The target is a DUF3127 domain-containing protein.

Target sequence: MKNKITITGKISAILEKEYQGTKTTQVQFLMESDSKGIEVIKVKITKDEDKLKLFKDAIVSIPVSIVAVNGNLYYSQSDYMSVSNHTNKDTQK

Starting nanobody, numbered sequentially along the chain: QVQLVESGGGVVQPGRSLRLSCAASGFTFSSYIMGWYRQAPGKQRELVARISSDGSETNYADSVKGRFTISRDNSKNTMYLQMNSLKPEDTAVYYCAAAGTEGTYDSNTYWGQGTQVTVSS

Modelled complex:
Amino acid sequence: MKNKITITGKISAILEKEYQGTKTTQVQFLMESDSKGIEVIKVKITKDEDKLKLFKDAIVSIPVSIVAVNGNLYYSQSDYMSVSNHTNKDTQK
Amino acid sequence: QVQLVESGGGVVQPGRSLRLSCAASGFTFSSYIMGWYRQAPGKQRELVARISSDGSETNYADSVKGRFTISRDNSKNTMYLQMNSLKPEDTAVYYCAAAGTEGTYDSNTYWGQGTQVTVSS
Repeated sequence: MKNKITITGKISAILEKEYQGTKTTQVQFLMESDSKGIEVIKVKITKDEDKLKLFKDAIVSIPVSIVAVNGNLYYSQSDYMSVSNHTNKDTQK
Repeated sequence: QVQLVESGGGVVQPGRSLRLSCAASGFTFSSYIMGWYRQAPGKQRELVARISSDGSETNYADSVKGRFTISRDNSKNTMYLQMNSLKPEDTAVYYCAAAGTEGTYDSNTYWGQGTQVTVSS
């Protein structure tokens, strides 16, 4: 049985990361929880078409898979993201 | 209907410049994020540059930073890519792409037919 996990939120940062000479795009969200306050959720972007859609303050839903490495959790895009149809930073009054 | 039409591709020697244009119609240009992708033979398509709907934010692939400049003129419904210091590895078909912002009610990505850029001695 597979469960689909989706990260939904406002993009707070977009970074290009390098690991062993390989570049990746990372999106960061600020997520609030009652027990931990504000946490940064980091998602690796794997779908090239979706990179066009990434800007600060865009509201997106990204299907993800989770990989544990040395006790740390990493989120990786597992399918195409959807973008909210109502509000973004570029359309502020 | 949405149309994106690229122009300005060609064959040039290394070190030269080209300017690509993308003329857009069929949507409110100022509400769309625009970008340039490229695809070399046998390679996956990659994002080269993108520009926010109002032009205030730009992003570039590391391989083109400092050499390529994306811009847009919302009064002419046109996006540009100035490509300086061209290298053989820039050889590819270049595609104009458009994606709606969150207020457009449009989740599609639109593509032009592509324009060939060949950099060879």

All structures here are computed, and every effect on binding is a prediction drawn from them, not a measurement.

In the presence of I33->P/E102->D, predicted binding appears diminished relative to the starting design, which remains the reference. Binder I33 in CDR1 rests against target L52 and F55, and E102 in CDR3 against target V83, S84 and T87. The mutant cannot be placed reliably on the target. Proline may distort CDR1, but the two effects cannot be separated.

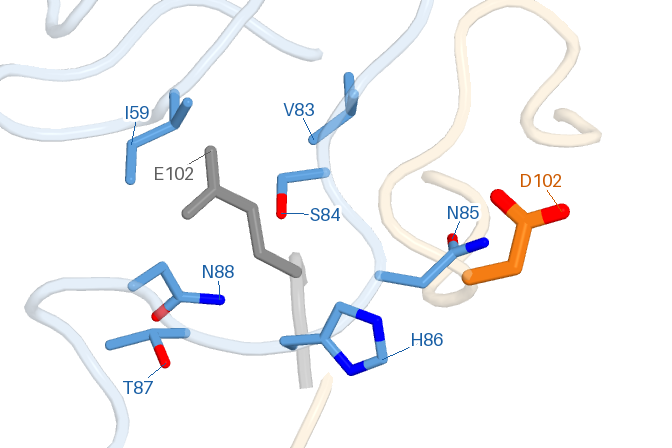
E102->D overlaid on the reference pose near target V83, S84 and T87, with the old side chain gray, the new one orange and target residues blue. Each close-up shows one of several predicted models, with close polar atoms joined by dashes; the text goes by what most predictions agree on, which may be fewer bonds.

As long as S53->K/A98->Q is included, the binder is expected to underperform the reference. Binder S53 in CDR2 has no lasting contact, and A98 in CDR3 only grazes target L52. Both side chains grow, but without a dependable model of the mutant complex, crowding is only a possibility.

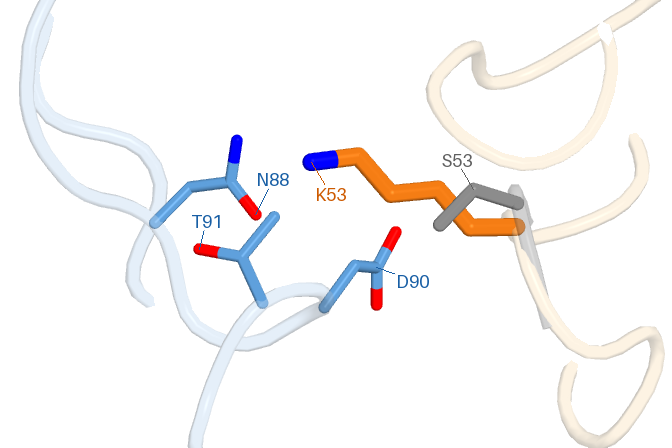
S53->K overlaid on the reference pose, with target N88, D90 and T91.

Binding is evaluated for T101->H/T109->D, which is predicted to hurt it. Of these CDR3 residues, T101 has no stable partner, while T109 lies against target E49. The new binding mode is uncertain, although an aspartate beside that glutamate could be repelled.

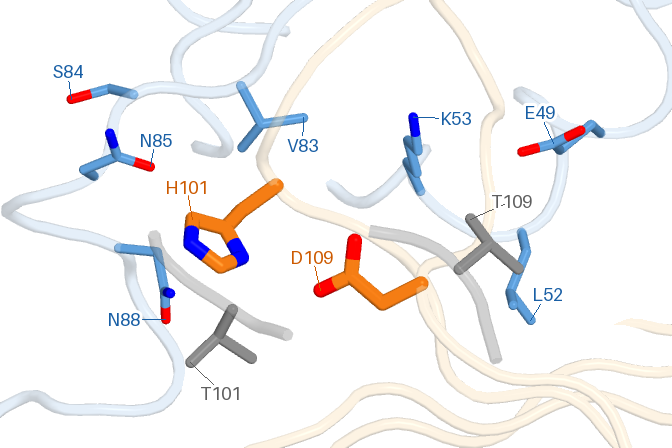
T101->H/T109->D overlaid on the reference pose, with target E49, K53 and S84.

Checked in silico, I33->W/Y105->L looks like a downgrade. It puts a bulky ring where binder I33 meets target L52 and F55, and removes the CDR3 tyrosine that leans on target N85. No reliable pose emerges, and either mutation could be responsible.

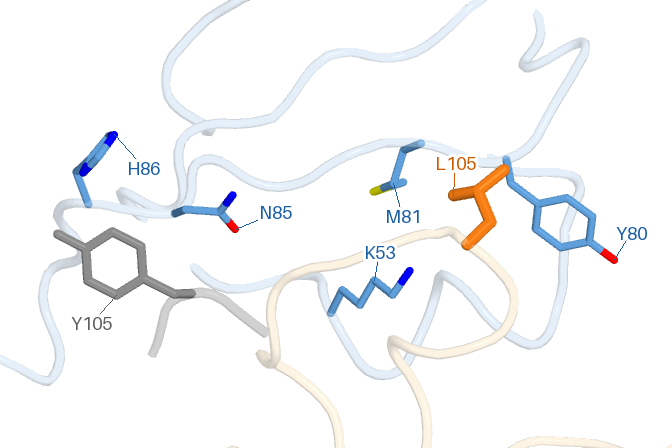
Y105->L overlaid on the reference pose, with target M81, N85 and H86.

G35->N/R50->H is a predicted loss for binding. Binder G35 in CDR1 brushes target L52, while R50 in CDR2 lies against target L52 and L54 and hydrogen-bonds to their backbones. The mutant's placement is unresolved, but histidine probably lacks the reach for those bonds, and asparagine may lack room.

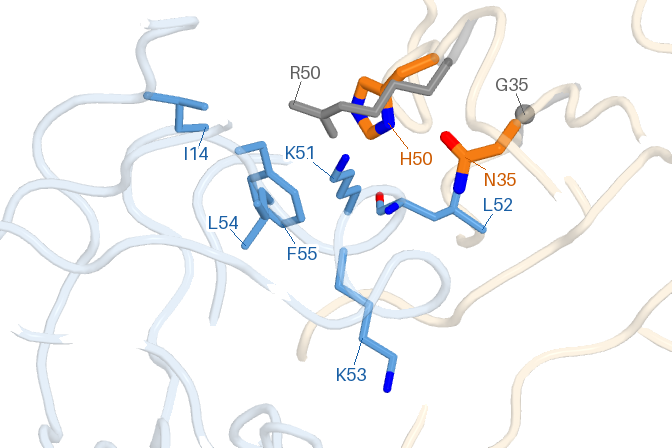
G35->N/R50->H overlaid on the reference pose near target L52 and L54.

In the presence of T109->Q, modelled binding appears weaker. Binder T109 sits against target E49, and the glutamine variant has no trustworthy pose. Since a neutral replacement also fares poorly, threonine's compact, branched shape may matter here, beyond the absence of negative charge.

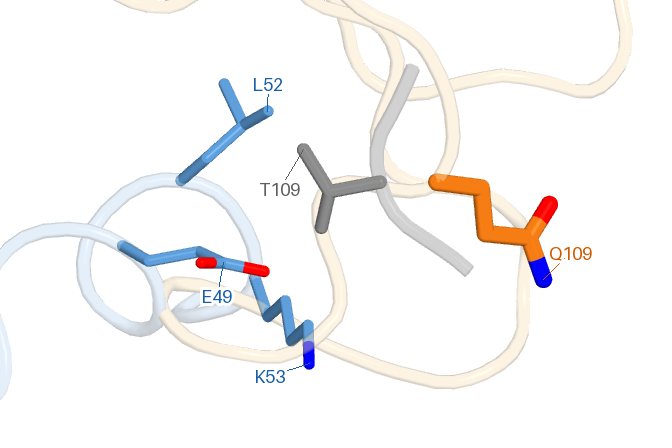
T109->Q overlaid on the reference pose near target E49, L52 and K53.

With E102->D/Y105->R included, the binder is expected to outbind the reference, and this design replaces it. Binder D102 only skims target S84, N85 and T87, and R105 loses the tyrosine's contact with target N85 without finding a steady partner. These looser contacts do not explain the gain. Elsewhere, framework R45 forms a salt bridge with target D48, which may contribute.

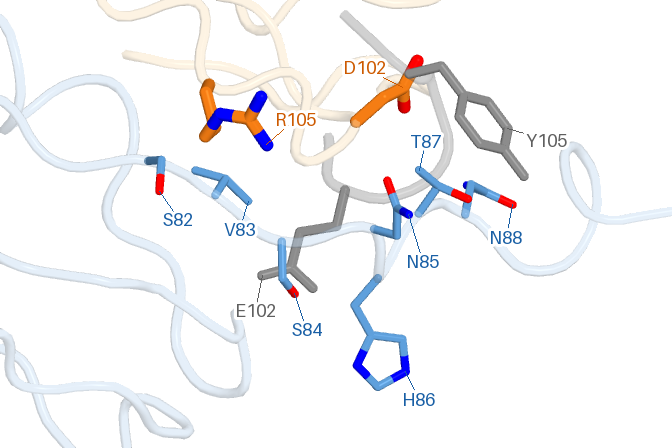
E102->D/Y105->R with target S84, N85 and T87.

Binding is evaluated for A99->R, which is predicted to hurt it severely. Binder A99 in CDR3 tucks against target L52 and K53, and the mutant has no well-defined pose. A long, positive side chain probably overfills a space suited to a methyl group, and may also be repelled by the target lysine.

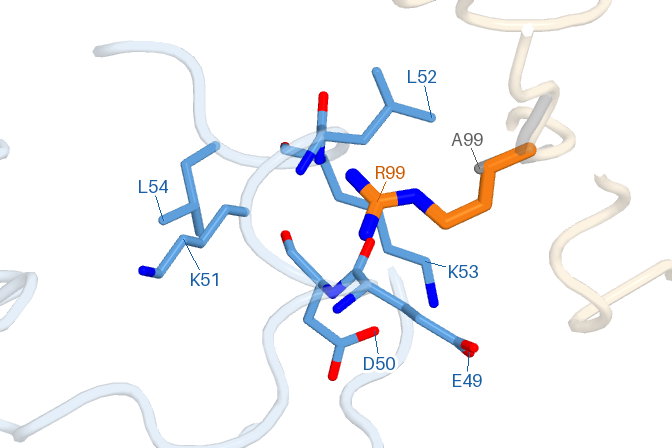
A99->R overlaid on the reference pose near target E49, L52 and K53.

Checked in silico, E57->G/R105->K looks like a major downgrade. Binder E57 in CDR2 lies along target F55, whereas R105 has no persistent contact. Losing the side chain beside that aromatic ring is a plausible cause, but the mutations are not isolated and the resulting complex is uncertain.

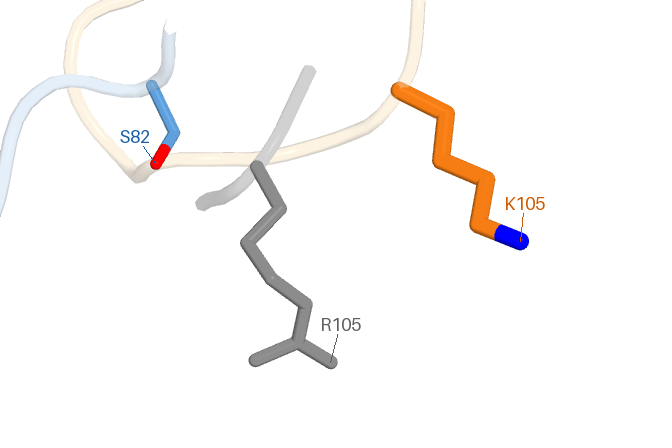
R105->K overlaid on the reference pose, with target S82.

S52->Y/G103->Y is a computed loss for binding. Binder S52 in CDR2 contacts target F55, and G103 in CDR3 grazes target N85. Large rings at these small positions may crowd the interface or restrict the loop, though no dependable pose is available to confirm either.

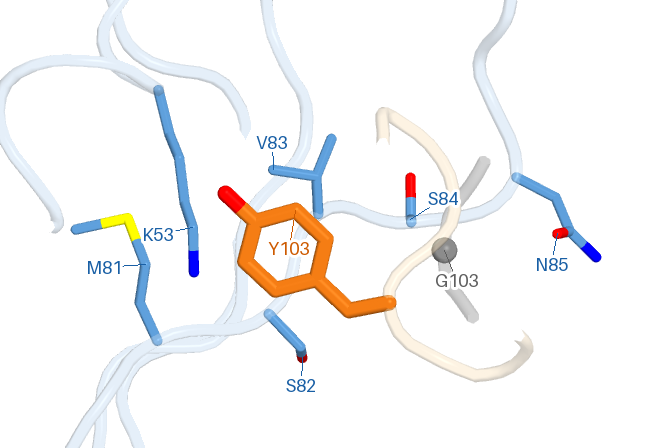
G103->Y overlaid on the reference pose near target V83, S84 and N85.

In the presence of D102->L/G103->Q, predicted binding appears diminished. Binder L102 settles against target V83 and S84, where aspartate makes little contact, and Q103 touches target N85 as lightly as glycine does. The salt bridge from binder R45 to target D48 disappears, perhaps outweighing the added packing.

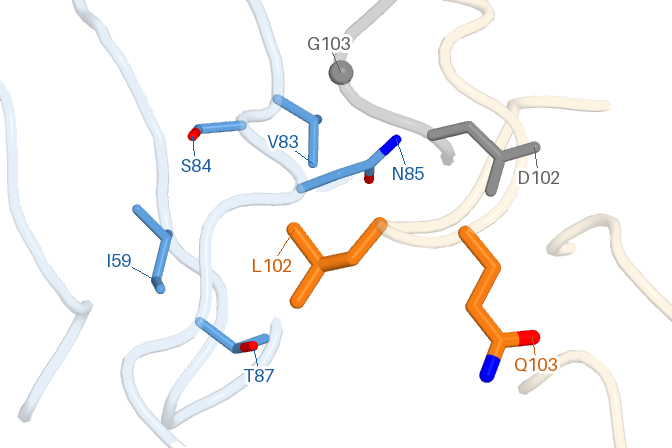
D102->L/G103->Q with target V83, S84 and N85.

As long as E57->Q/D102->S is included, the binder is expected to outbind the reference by a wide margin, and both mutations are carried forward. In a shifted pose, binder Q57 keeps the contact with target F55 and adds a hydrogen bond to the backbone of target H86. Binder S102 replaces aspartate's glancing contacts by resting on target S84 and forming a main-chain hydrogen bond with the backbone of target V83. Neutral polar groups may be easier to bury here than carboxylates, although neither mutation can be credited alone.

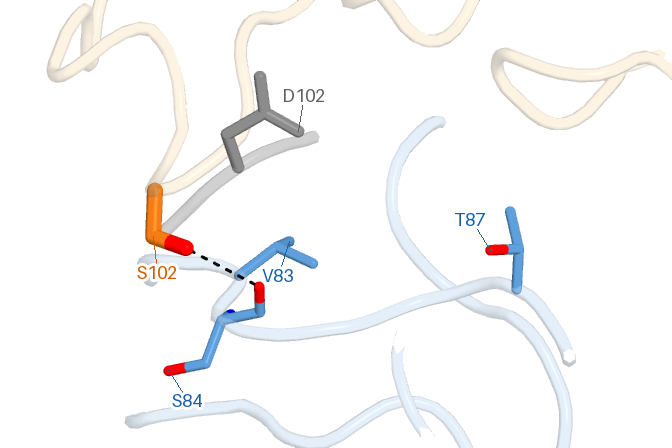
D102->S with target V83, S84 and T87.

Binding is evaluated for D54->S/S102->D, which is predicted to weaken it greatly. The pose moves, and CDR2 position 54 loses its faint contact with target T87. Binder D102 lacks the backbone bond to target V83 and only brushes target S84, suggesting a poorer fit against this strand.

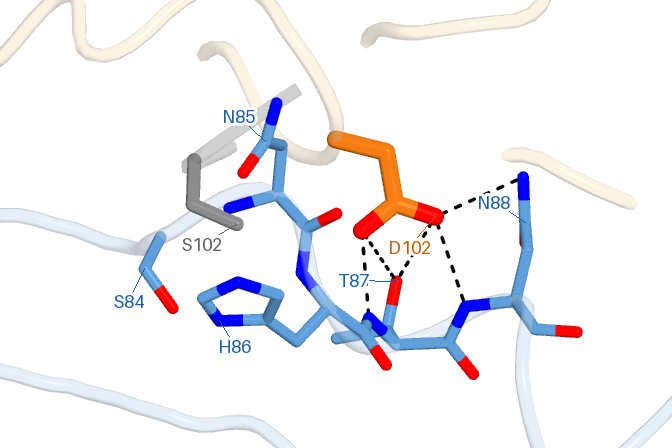
S102->D near target S84, N85 and T87, with the reference binder overlaid on the new pose.

Checked in silico, G35->A looks like a steep downgrade. Binder G35 lies just within reach of target L52, and one added methyl group leaves the complex without a reliable pose. Together with the asparagine design, this suggests that the position has no room for a side chain.

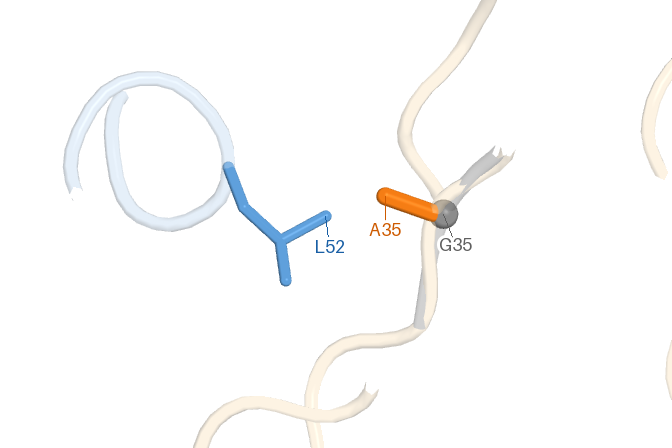
G35->A overlaid on the reference pose beside target L52.

I33->S is a predicted gain for binding and joins the reference. Isoleucine lies against target L52, F55 and H86, whereas serine keeps the F55 contact and hydrogen-bonds to the L52 backbone. As the pose shifts, binder R50 bonds to the backbone of target K51, binder D62 forms a salt bridge with target K23, and the backbone of binder S107 bonds to target K53. Framework Y37 and L47 no longer press on target L52, and binder R45 loses its salt bridge to target D48. The small hydroxyl side chain apparently permits a favorable exchange of nonpolar packing for polar contacts.

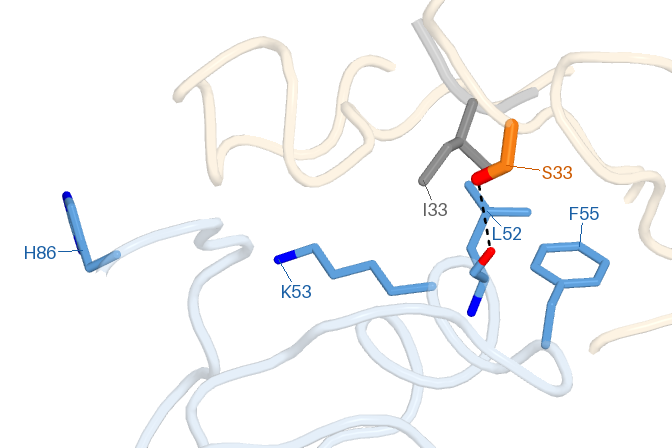
I33->S with target L52, F55 and H86.

In the presence of S52->I/D106->L, modelled binding appears reduced. Binder I52 contacts target F55 as serine does, while CDR3 position 106 moves from grazing target V83 to resting on target Y80. The altered pose restores the bridge from binder R45 to target D48, but breaks the one from binder D62 to target K23 and the bonds from binder S107 to target K53 and V83. These losses may outweigh the new contacts.

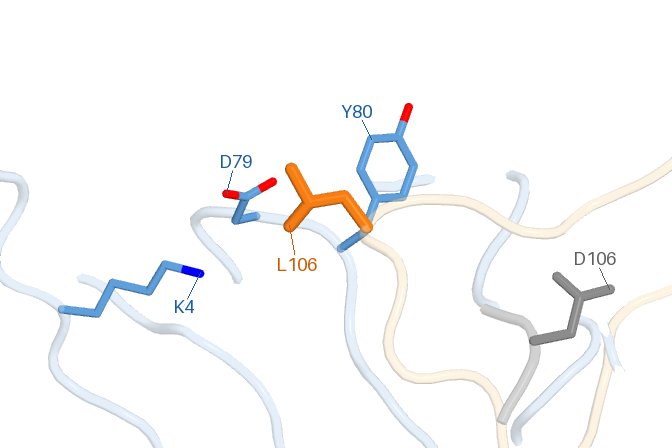
D106->L near target K4, D79 and Y80, with the reference binder overlaid on the new pose.

With S102->D alone, the binder is expected to underperform the reference. Both residues make only light contact around target I59, V83 and S84, but the backbone of binder S107 loses its bond to target K53. This isolates a preference for serine over aspartate, possibly acting through the shape of CDR3.

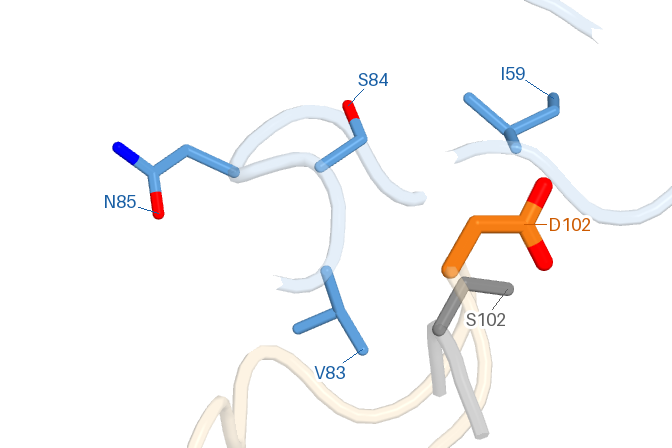
S102->D with target I59, V83, S84 and N85.

Binding is evaluated for S33->V/S102->T, which is predicted to hurt it. Binder V33 lies against target L52 and F55 but has no hydroxyl for serine's hydrogen bond, and T102 keeps only a faint contact with target V83. Binder Y37 and L47 return to target L52 as binder A99 leaves it. The links from binder D62 to target K23 and from binder S107 to target V83 also vanish, so the design may suffer from partly reversing the exchange seen with I33->S.

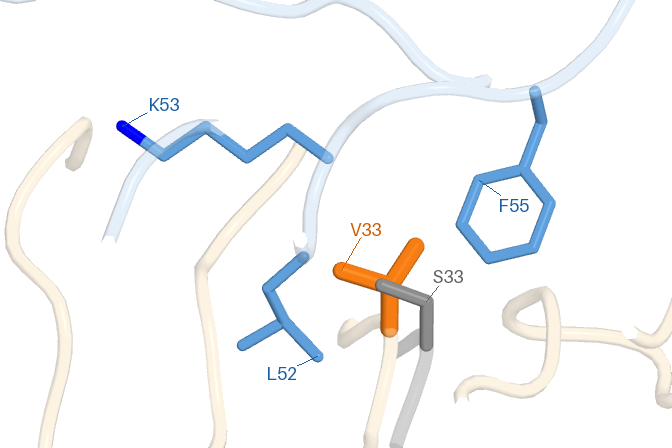
S33->V with target L52, K53 and F55.

The best design overall carries I33->S/E57->Q/E102->S/Y105->R. It is predicted to bind far better than the starting nanobody, with moderate confidence in its modelled interface.

Final sequence: QVQLVESGGGVVQPGRSLRLSCAASGFTFSSYSMGWYRQAPGKQRELVARISSDGSQTNYADSVKGRFTISRDNSKNTMYLQMNSLKPEDTAVYYCAAAGTSGTRDSNTYWGQGTQVTVSS

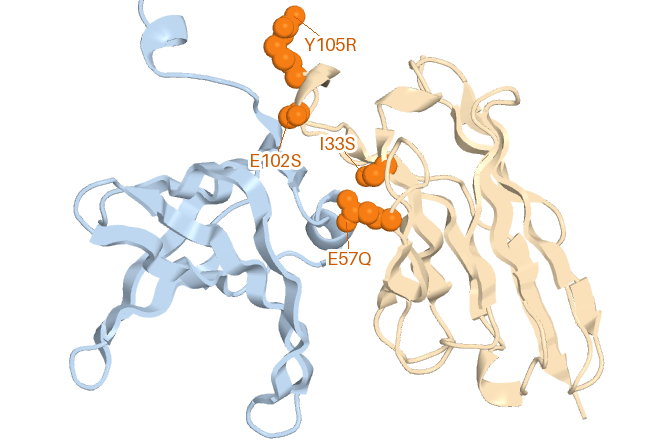
The whole final complex, with the target pale blue, the binder pale orange and side chains that differ from the start as orange spheres.

The predictions favor a binder that surrounds target L52 and F55 while hydrogen-bonding to the nearby backbone. Those bonds come from a small hydroxyl residue at binder position 33 (to target L52), a long arginine at 50 (to target K51 and L54), a neutral amide at 57 (to target K56) and the framework tyrosine at 37 (to target D48 and E49). Binder S33, R50, S52 and Q57 together cover target F55. Around this core, binder L47 meets target K51, binder D62 pairs with target K23, and binder S107 links target K53 and V83, although these three positions and Y37 are untested by mutation.

The models also favor compact binder residues: glycine at 35, alanine at 99, serine at 102 and threonine at 109. Single mutations argue most strongly against added bulk at 35 or 99, and also against aspartate in place of S102 or glutamine at 109. Paired mutations more tentatively discourage removing the side chain at 57, shortening R50, enlarging S52 or making position 33 hydrophobic again. Extra nonpolar contact brings no predicted benefit in the designs where it comes at the cost of polar links.